An antibody meeting this site has to solve a mixed chemical problem: leucines, prolines and aromatic rings lie among charged side chains, on a surface built from both strands and loops. Covering the oily groups is useful only if their polar neighbours still find partners or water. The target is a dTDP-4-dehydrorhamnose 3,5-epimerase family protein from Alteromonadaceae, and the binder is an antibody Fv.

Target sequence: MNVQYLKIDGAALINLERHCDGRGYFRRNYCALWMKEHGFSALPLQISESFNTHQFTLRGMHLQSAPHEEVKLVSCIKGKLFDVIIDLRPLSKSYLQSYWVELSEFDDLCLYVPKGVAHGFMTLVDNTIIEYKIFEGTYSPEHARGISWNDPVLDKIPWPAAPQVISERDSSYPFLSLCE

Starting binder: VH: QVQLLESGGKLVKPGGSLRLSCAASGFDFNQYRMIWIRQAPGKGLEWISYIGAYRGRKIYADSLMGRFTISRDNAKNSLYLQMNSLRTEDTAVYYCARRYDLGQQDDDDDDDDEHWGQGTLVTVSS VL: DIVMTQSPLSLPVTPGEPASISCRSSQSVDNELLINPLEWYLQKPGQSPQLLIYLLLRRASGVPDRFSGSGSGTDFTLKISRVEAEDAGVYYCMQSFSLSGTFGGGTKVEIK

Predicted structure:
């Protein structure tokens, strides 16, 4: 396993190591010791999956506010998705910076999302499954927050299509500006 | 080196139309948000319009009442402002600007600062 | 529509002395996710405007540390700790937390 630290402070792209032979491959998808040695959260509190029936399903942009911030490790276990994060920590040196990456079942990538960084994705093929490991925070609906996937602060993000499927909640998030 | 050069400012009569251009060079134009700002002679700055990177989300000042249209041609590295139904109050120097960068996937060696052009004068007079 | 009101309109300053420029907005932002995206610009005589401060507190590249922004609610301030001759010009605040931006009316800083 190795790590690429991102411009978004505390965010990282983790590269898993695939060992191939004539039978197929072995890949260690998670190692708590390695995570701890690299200064990441190492104890998952929840592991969840999201099944997405249709291509171009959008979920996000989601986070929870203090003191219930979540830390996430995001991976694609089936299909392919376009993953996006944005730093919404007002005092962060990387405030309002965004990052995107494609995740697929055939790559060796996981995305580490620190507290206060919003997350969303769009599926690129039908029947896509995304896995979340949540290390910190607990679900707190009164602390759930979101911004529109279409917010002007995300104008640099090359979303591959308009969303074909989006929930009413996710389509109804305000822009960061509340003066409308 | 980042350069923005406005052109197309001239004298027009009230009710007329004019298209301004902003030629960009020295940076990857399609990755940057762009704005138009104007300044009437002896007056302050007025924000006019915004266009987003890539897909080109467009936002306009309410005071324009739909008379202006911002656009970009990413293949030509050019920003445009189509101005219709011009009024004497539209007399100003018009600036284009590249907004400071809010979010990036690529490395940090690029110039992320806001840059303004030199402006082009539009005069609306009978 | 958000209105931005600057004061003073004119500010004569002796070189080496501090200066302070005020900007007030007609509305405040109460979204915990948004630091007030207030900006400060300087337009020197005969030049295009240049960005000094963005996101309320952050200096643009190459801007000296004698410039600082502050504020909360509807009240914002640009401070220059020791004014230099090159600081002469017209200063504008701009808000960008609405869908459209809005400039203040400007403050002319003159060096005595």
């Amino acid at each position: 396993m190795n790590v690429q630290y991102l411009k978004i402070d505390g965010a990282a792209l983790i590269n898993l190591e695939r060992h191939c032979d004539g039978r197929g491959y072995f890949r260690r998808n998670y190692c708590a010791l390695w995570m701890k040695e690299h200064g990441f959260s190492a104890l998952p509190l929840q592991i969840s999956e999201s099944f997405n029936t249709h291509q171009f399903t959008l979920r996000g942009m989601h986070l929870q506010s203090a003191p219930h911030e979540e830390v996430k490790l995001v991976s694609c276990i089936k299909g392919k998705l376009f993953d996006v994060i944005i730093d919404l920590r007002p005092l962060s040196k990387s405030y309002l910076q965004s990052y995107w990456v494609e995740l697929s079942e055939f790559d060796d990538l996981c995305l580490y999302v620190p507290k206060g960084v919003a997350h969303g994705f769009m599926t690129l093929v039908d029947n896509t499954i995304i896995e979340y490991k949540i290390f910190e925070g607990t679900y707190s609906p009164e602390h759930a927050r979101g911004i529109s996937w279409n917010d002007p602060v995300l104008d640099k993000i090359p979303w591959p299509a308009a969303p074909q499927v989006i929930s009413e909640r996710d389509s109804s998030y305000p822009f960061l500006s509340l003066c409308e | 080196q980042v350069q923005l050069l406005e052109s197309g400012g001239k004298l027009v009569k009230p009710g007329g139309s004019l298209r301004l251009s902003c030629a960009a060079s020295g940076f990857d134009f399609n990755q940057y948000r762009m704005i138009w700002i104007r300044q009437a002679p002896g007056k302050g700055l007025e924000w006019i319009s915004y266009i987003g990177a890539y897909r080109g989300r467009k936002i306009y000042a309410d005071s324009l009442m739909g008379r202006f249209t911002i656009s970009r041609d990413n293949a030509k590295n050019s920003l445009y402002l189509q101005m219709n139904s011009l009024r004497t109050e539209d007399t100003a120097v018009y600036y284009c600007a590249r907004r400071y960068d809010l979010g990036q996937q690529d490395d940090d060696d690029d110039d992320d600062d806001e840059h303004w052009g030199q402006g082009t004068l539009v005069t609306v007079s009978s | 529509d958000i209105v931005m009101t600057q004061s003073p309109l004119s500010l004569p300053v002796t070189p080496g002395e501090p200066a302070s420029i005020s900007c007030r907005s007609s509305q405040s932002v109460d979204n915990e996710l948004l630091i007030n995206p207030l900006e400060w610009y300087l337009q020197k005589p005969g030049q295009s405007p240049q960005l000094l401060i963005y996101l309320l507190l952050r200096r643009a590249s190459g801007v000296p540390d004698r410039f600082s922004g502050s504020g909360s609610g509807t009240d914002f301030t640009l401070k220059i700790s020791r004014v230099e001759a090159e600081d002469a010009g017209v200063y504008y605040c701009m808000q960008s937390f609405s869908l459209s931006g809005t400039f203040g009316g400007g403050t002319k800083v003159e060096i005595k």

All structures and binding effects here come from computation, not from laboratory measurement. Binder residues are marked heavy or light and numbered sequentially along each chain; unmarked residues belong to the target. Each variant is made from the template, the best design so far, and compared with it.

Problem: Heavy Q104, in CDR-H3, only grazes S98 and K156. Does heavy Q104S make the binder stickier in the model?

Solution: Yes, it is predicted to be stickier. The serine rests against K156, and a shorter side chain may let the loop settle more comfortably. This variant becomes the template.

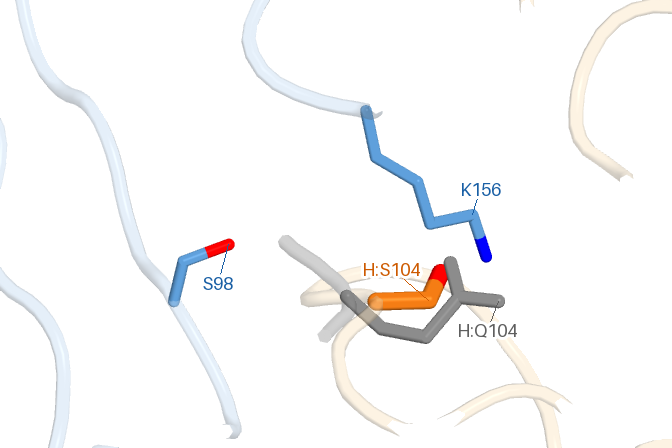
Heavy Q104S near S98 and K156, with the old side chain gray, the new one orange and target residues blue. Only one of the repeated predictions is pictured each time, with dashes for its possible hydrogen bonds; the text counts only contacts that most of the models share.

Problem: Light D30 in CDR-L1 has no lasting target contact, while light L55 in CDR-L2 leans on Y95. Can light D30S with light L55D be regarded as beneficial?

Solution: No, the pair is predicted to be highly detrimental, and no reliable pose emerges. A carboxylate is a poor substitute for leucine against an aromatic ring, which may explain the loss, though the changes are not separated.

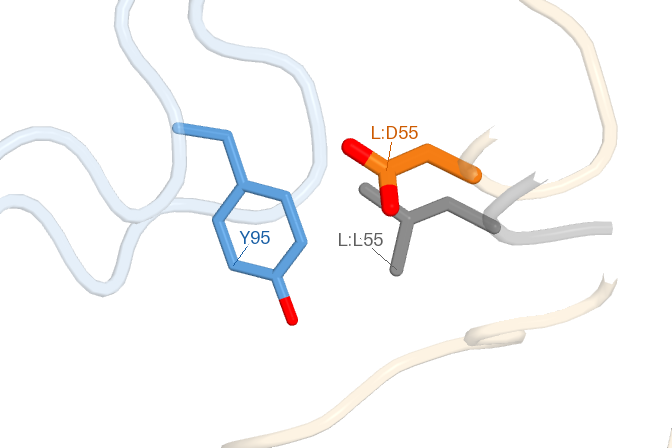
Light L55D beside Y95.

Problem: Heavy Q105 lies against Y99 and W100 and hydrogen-bonds to the W100 backbone; heavy D109, also in CDR-H3, has no regular partner. Should I expect heavy Q105M with heavy D109H to boost binding?

Solution: No, expect a decline. Neither new residue holds the target, and heavy D101 loses its packing against K156. Methionine lacks the amide for that hydrogen bond, a plausible cause.

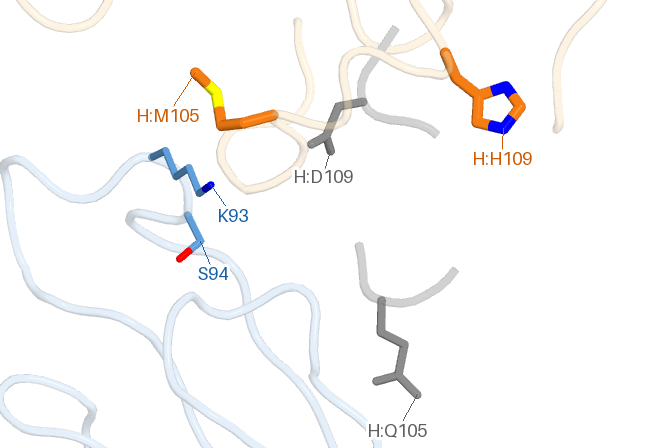
Heavy Q105M and heavy D109H with K93 and S94, the old binder laid onto the new pose.

Problem: In CDR-L1, light L33 nestles among L63, L88 and L176, its backbone bonded to Y95, and light L34 touches L176. Determine whether light L33T with light L34F retains, exceeds or falls short of the template's predicted binding.

Solution: It falls far short, with no trustworthy pose. Threonine may be too small and polar for this leucine cluster, or phenylalanine too bulky next door.

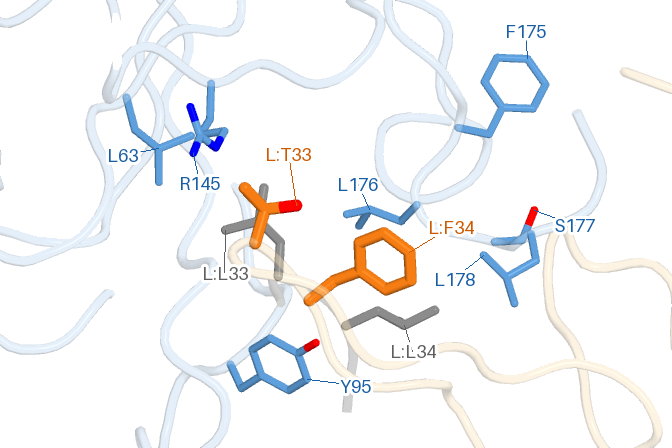
Light L33T and light L34F with L63, Y95, R145 and F175 through L178.

Problem: Heavy R33 in CDR-H1 makes no consistent contact, and heavy Q105 holds Y99 and W100. Do heavy R33T and heavy Q105N make the binder stickier?

Solution: Yes, the model finds it stickier. Asparagine keeps the packing and the bond to the W100 backbone, the threonine stays unengaged, and heavy R57 loses its packing against N150. A shorter amide evidently fits, but these contacts do not explain the gain. Both changes enter the template.

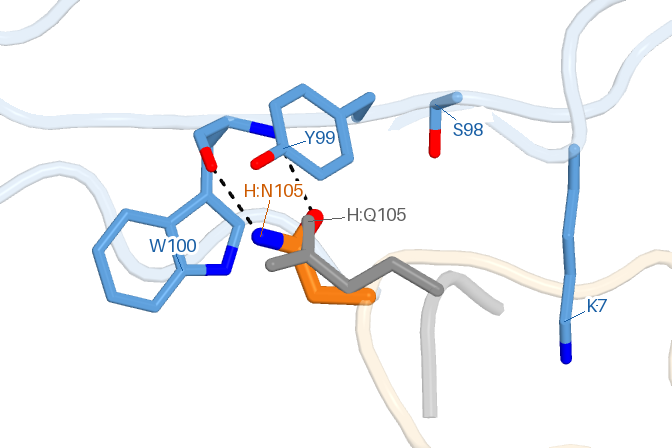
Heavy Q105N with K7, S98, Y99 and W100.

Problem: Heavy S104 now skims K7, S98 and K156, while light L99 in CDR-L3 sits against P152 and F175. Is heavy S104H with light L99H beneficial?

Solution: No, it is computed to be severely detrimental, leaving the pose uncertain. One histidine could crowd CDR-H3, while the other brings polarity to a hydrophobic contact. Either might be responsible.

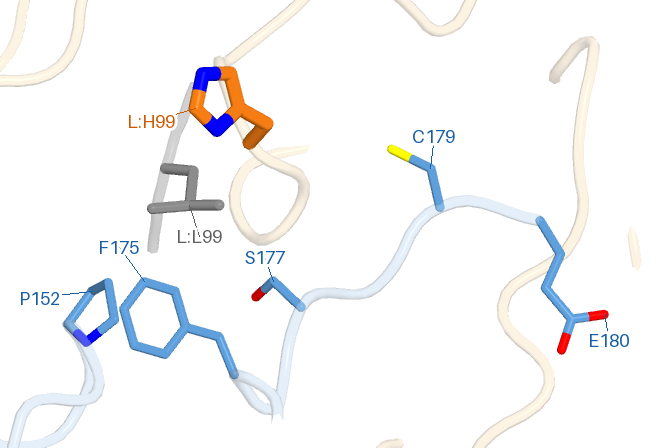
Light L99H with P152, F175, S177, C179 and E180.

Problem: Heavy S104 makes only glancing contacts, and light N31 in CDR-L1 hydrogen-bonds to the L176 backbone. Should I expect a boost from heavy S104A with light N31L?

Solution: No, expect a steep decline. The alanine meets K156 and the leucine meets L176, but the hydrogen bond is gone and light L33 slips off L88. The amide may help position CDR-L1, although the lost serine hydroxyl could also matter.

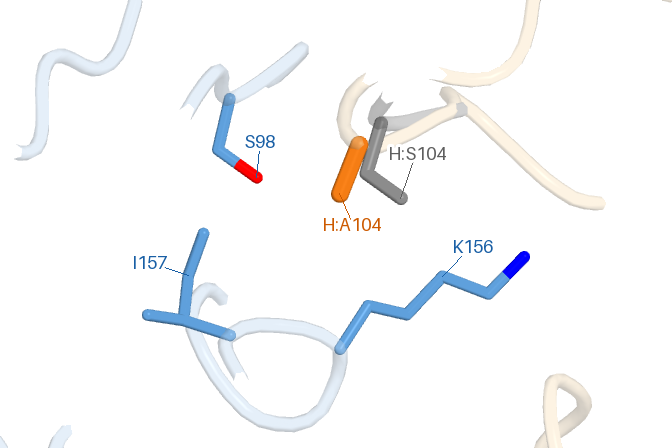
Heavy S104A with S98, K156 and I157.

Problem: Light L33 occupies the leucine cluster and light L55 touches Y95. Determine whether light L33V with light L55S retains, exceeds or falls short of the template's modelled binding.

Solution: It falls short by a wide margin, and the model cannot place it with confidence. Both changes shorten hydrophobic side chains, probably leaving too little to cover these surfaces.

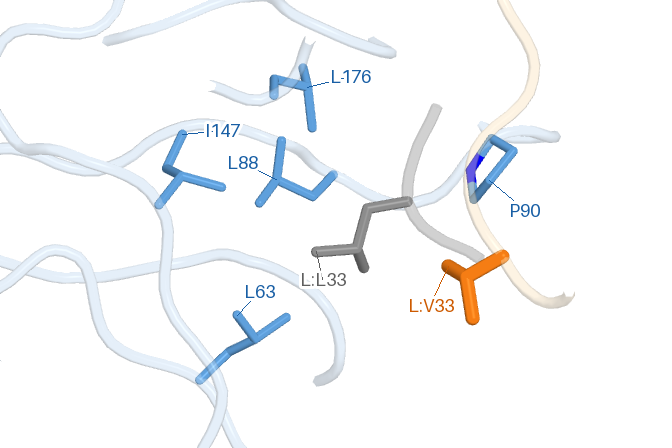
Light L33V with L63, L88, P90, I147 and L176, the variant laid onto the earlier design's pose.

Problem: Light V29 in CDR-L1 has no stable contact, and light S98 in CDR-L3 touches P152. Do light V29I and light S98N make the binder stickier?

Solution: No, it is predicted to be about equally sticky, so the template stays. The isoleucine remains unengaged. The asparagine forms a backbone-to-backbone bond with S177 and touches L178, apparently trading one contact for others of similar worth.

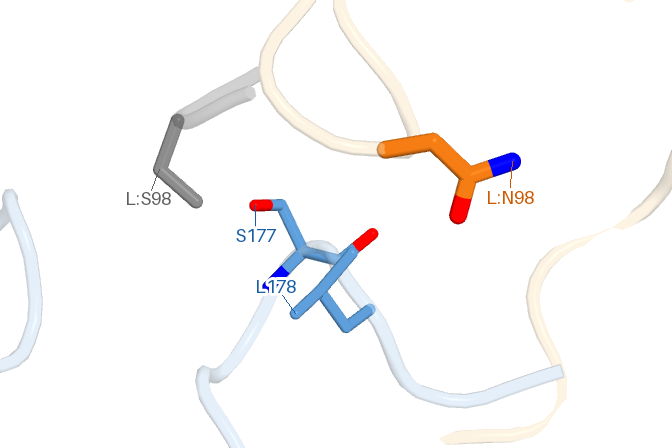
Light S98N with S177 and L178, the old binder laid onto the new pose.

Problem: Heavy N105 holds Y99 and W100, and light L33 contacts L63, L88, L176 and Y95. Can heavy N105Y with light L33W be regarded as beneficial?

Solution: No, it is detrimental in the prediction. Tryptophan keeps the leucine's contacts and adds R145 and C179, while light E32 reaches S65. The tyrosine, however, moves to K7, K93 and Q97. Losing the W100 hydrogen bond may outweigh anything the tryptophan offers.

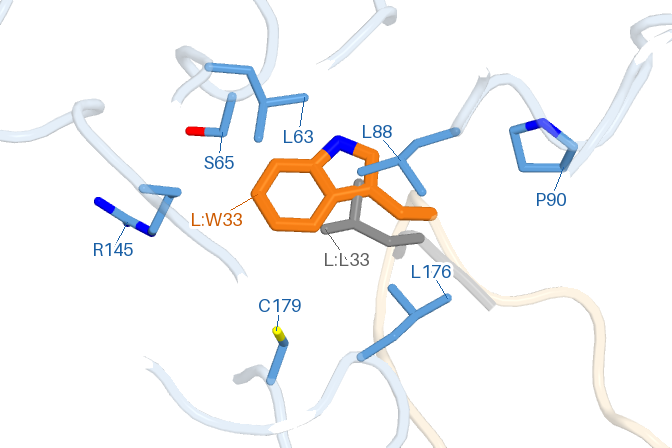
Light L33W with L63, S65, L88, P90, R145, L176 and C179.

Problem: Heavy Y54 in CDR-H2 rests on K156, which heavy S104 brushes. Should I expect heavy Y54F with heavy S104T to boost binding?

Solution: No, expect essentially no change, and the template stands. Phenylalanine keeps the K156 contact, suggesting the tyrosine hydroxyl is dispensable. Threonine touches K156 and bonds to the S98 backbone, and heavy R55 and heavy R57 gain contacts with N150, all without evident benefit.

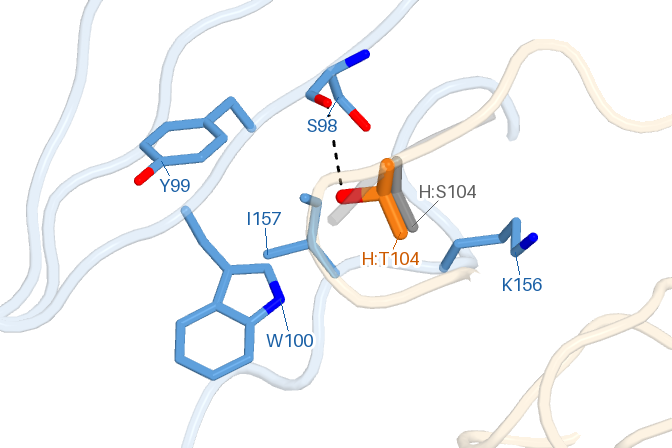
Heavy S104T with S98, Y99, W100, K156 and I157.

Problem: Heavy N105 bonds to the W100 backbone, and light L34 lies along L176 and S177. Determine whether heavy N105E with light L34V retains, exceeds or falls short of the template's computed binding.

Solution: It falls far short, without a dependable pose. Glutamate cannot donate a hydrogen bond as an amide does and adds charge to an already acidic loop; valine may also lack the reach of leucine.

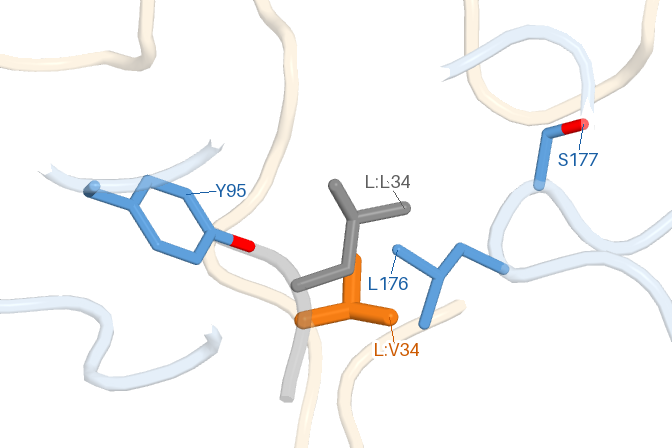
Light L34V with Y95, L176 and S177.

Problem: Heavy S104 sits loosely by K156, while light I35 in CDR-L1 touches P90 and bonds through its backbone to Y95. Do heavy S104T and light I35V make the binder stickier?

Solution: No, modelled stickiness is about equal, and neither is kept. Threonine touches K156 and valine preserves both isoleucine contacts, so the missing methyl group seems to matter little.

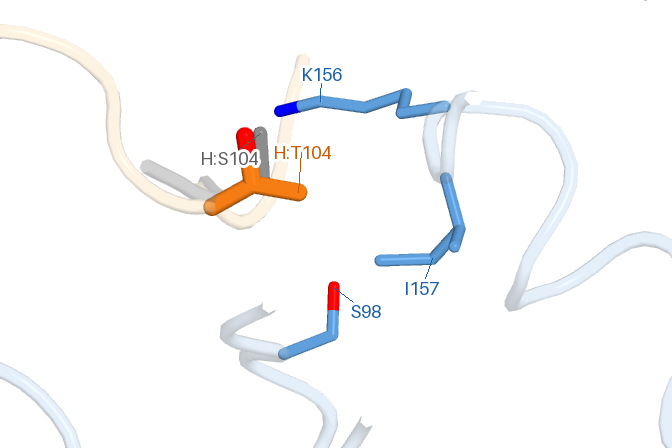
Heavy S104T with S98, K156 and I157.

Problem: Light N31 hydrogen-bonds to the L176 backbone. Is light N31D, on its own, beneficial?

Solution: No, it is predicted to be detrimental. The aspartate gives up that bond for a salt bridge with R145, light L33 gains contact with R145, and heavy R57 with N150. The backbone bond seems worth more than these additions, which also fits the earlier variant with leucine here.

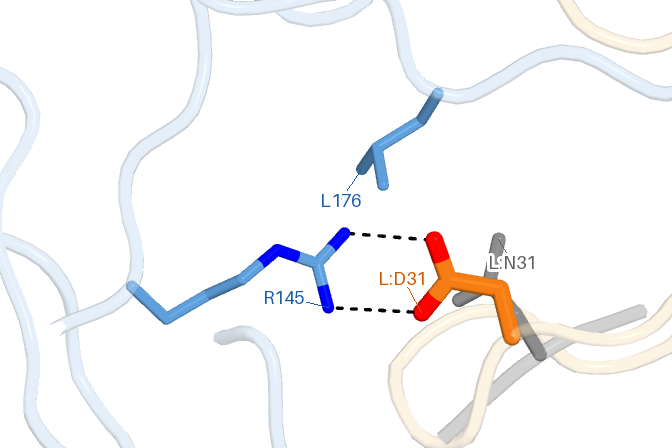
Light N31D with R145 and L176.

Problem: Heavy S104 lightly contacts K7, S98 and K156, and light L34 covers L176 and S177. Should I expect a boost from heavy S104T with light L34G?

Solution: No, expect a large decline. Threonine bonds to S98 and touches K156, and heavy R55 bonds to N150, but glycine merely grazes P90 and Y95. Light L33 loses L88, and light I35 loses its bond to Y95. Since this threonine is tolerated in other variants, glycine is the likelier cause, perhaps by loosening CDR-L1.

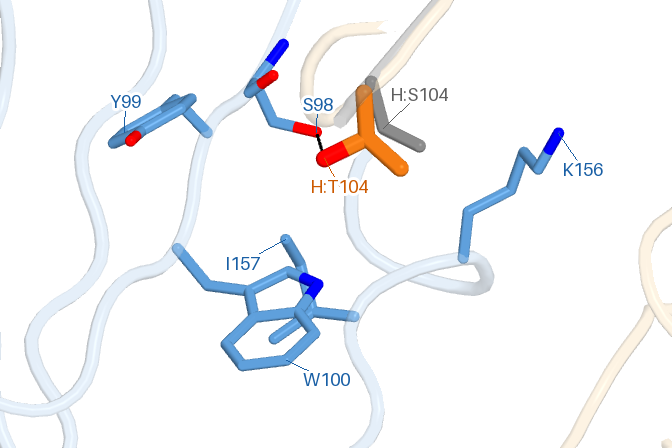
Heavy S104T with S98, Y99, W100, K156 and I157.

Problem: Heavy L102 in CDR-H3 touches L96, and light L33 sits among L63, L88 and L176. Determine whether heavy L102F with light L33F retains, exceeds or falls short of the template's predicted binding.

Solution: It exceeds it and becomes the template. Heavy F102 stays on L96; light F33 keeps L63, L88 and the Y95 bond, exchanging L176 for R145. Heavy D107 gains a salt bridge with K156, and light R58 settles against Y95. Larger rings may cover these patches better, though neither change can be credited alone.

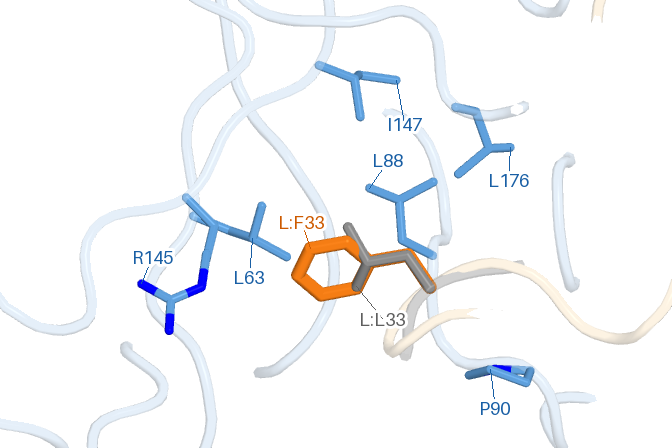
Light L33F with L63, L88, P90, R145, I147 and L176.

Problem: Light E32 in CDR-L1 forms a salt bridge with R145. Does light E32I make the binder stickier?

Solution: No, it is computed to be about equally sticky, so the template remains. Isoleucine just brushes P90 and E180, and heavy D107 gains a backbone bond to K7. The salt bridge appears dispensable, perhaps because water competes for it.

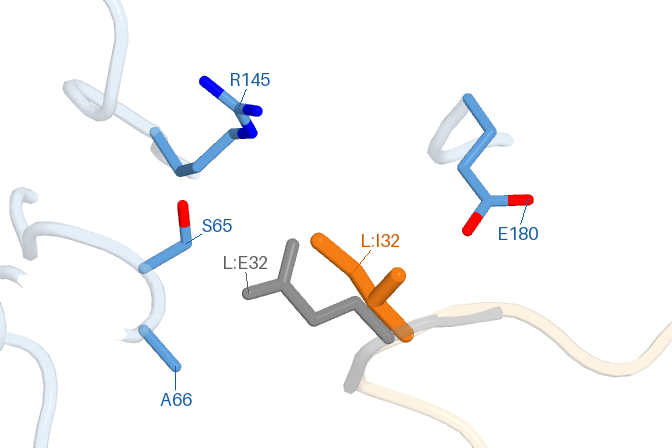
Light E32I with S65, A66, R145 and E180.

The best design overall carries heavy R33T, heavy L102F, heavy Q104S, heavy Q105N and light L33F. It is predicted to bind far better than the start, with moderate confidence in the modelled interface.

Final binder: VH: QVQLLESGGKLVKPGGSLRLSCAASGFDFNQYTMIWIRQAPGKGLEWISYIGAYRGRKIYADSLMGRFTISRDNAKNSLYLQMNSLRTEDTAVYYCARRYDFGSNDDDDDDDDEHWGQGTLVTVSS VL: DIVMTQSPLSLPVTPGEPASISCRSSQSVDNEFLINPLEWYLQKPGQSPQLLIYLLLRRASGVPDRFSGSGSGTDFTLKISRVEAEDAGVYYCMQSFSLSGTFGGGTKVEIK

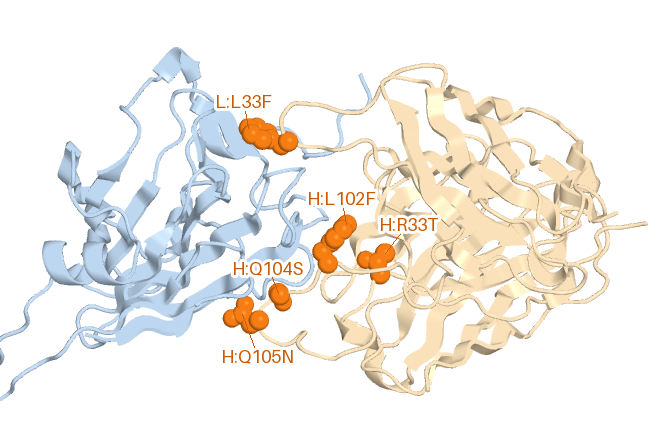
The whole final complex, target pale blue and binder pale orange, with side chains that differ from the start as orange spheres.

The predictions favor a CDR-L1 that combines hydrophobic bulk with backbone hydrogen bonds: phenylalanine at light 33 against L63 and L88, leucine at light 34 along L176 and S177, and asparagine at light 31 bonding to the L176 backbone. Leucine at light 55 and isoleucine or valine at light 35 suit the region around Y95. In CDR-H3, they favor phenylalanine at heavy 102 on L96, small serine or threonine at heavy 104, and an amide at heavy 105 for the W100 backbone.

Complementary charges complete the modelled interface: heavy R55 and heavy R57 pair with D155, heavy D101 and heavy D107 with K156, and heavy D108 with K7, although these positions are never varied.

The predictions argue against shrinking light 33, 34 or 55 and against replacing the amides at light 31 and heavy 105, though most of that evidence comes from paired changes. A new salt bridge to R145 appears a poor trade for the hydrogen bond to the L176 backbone.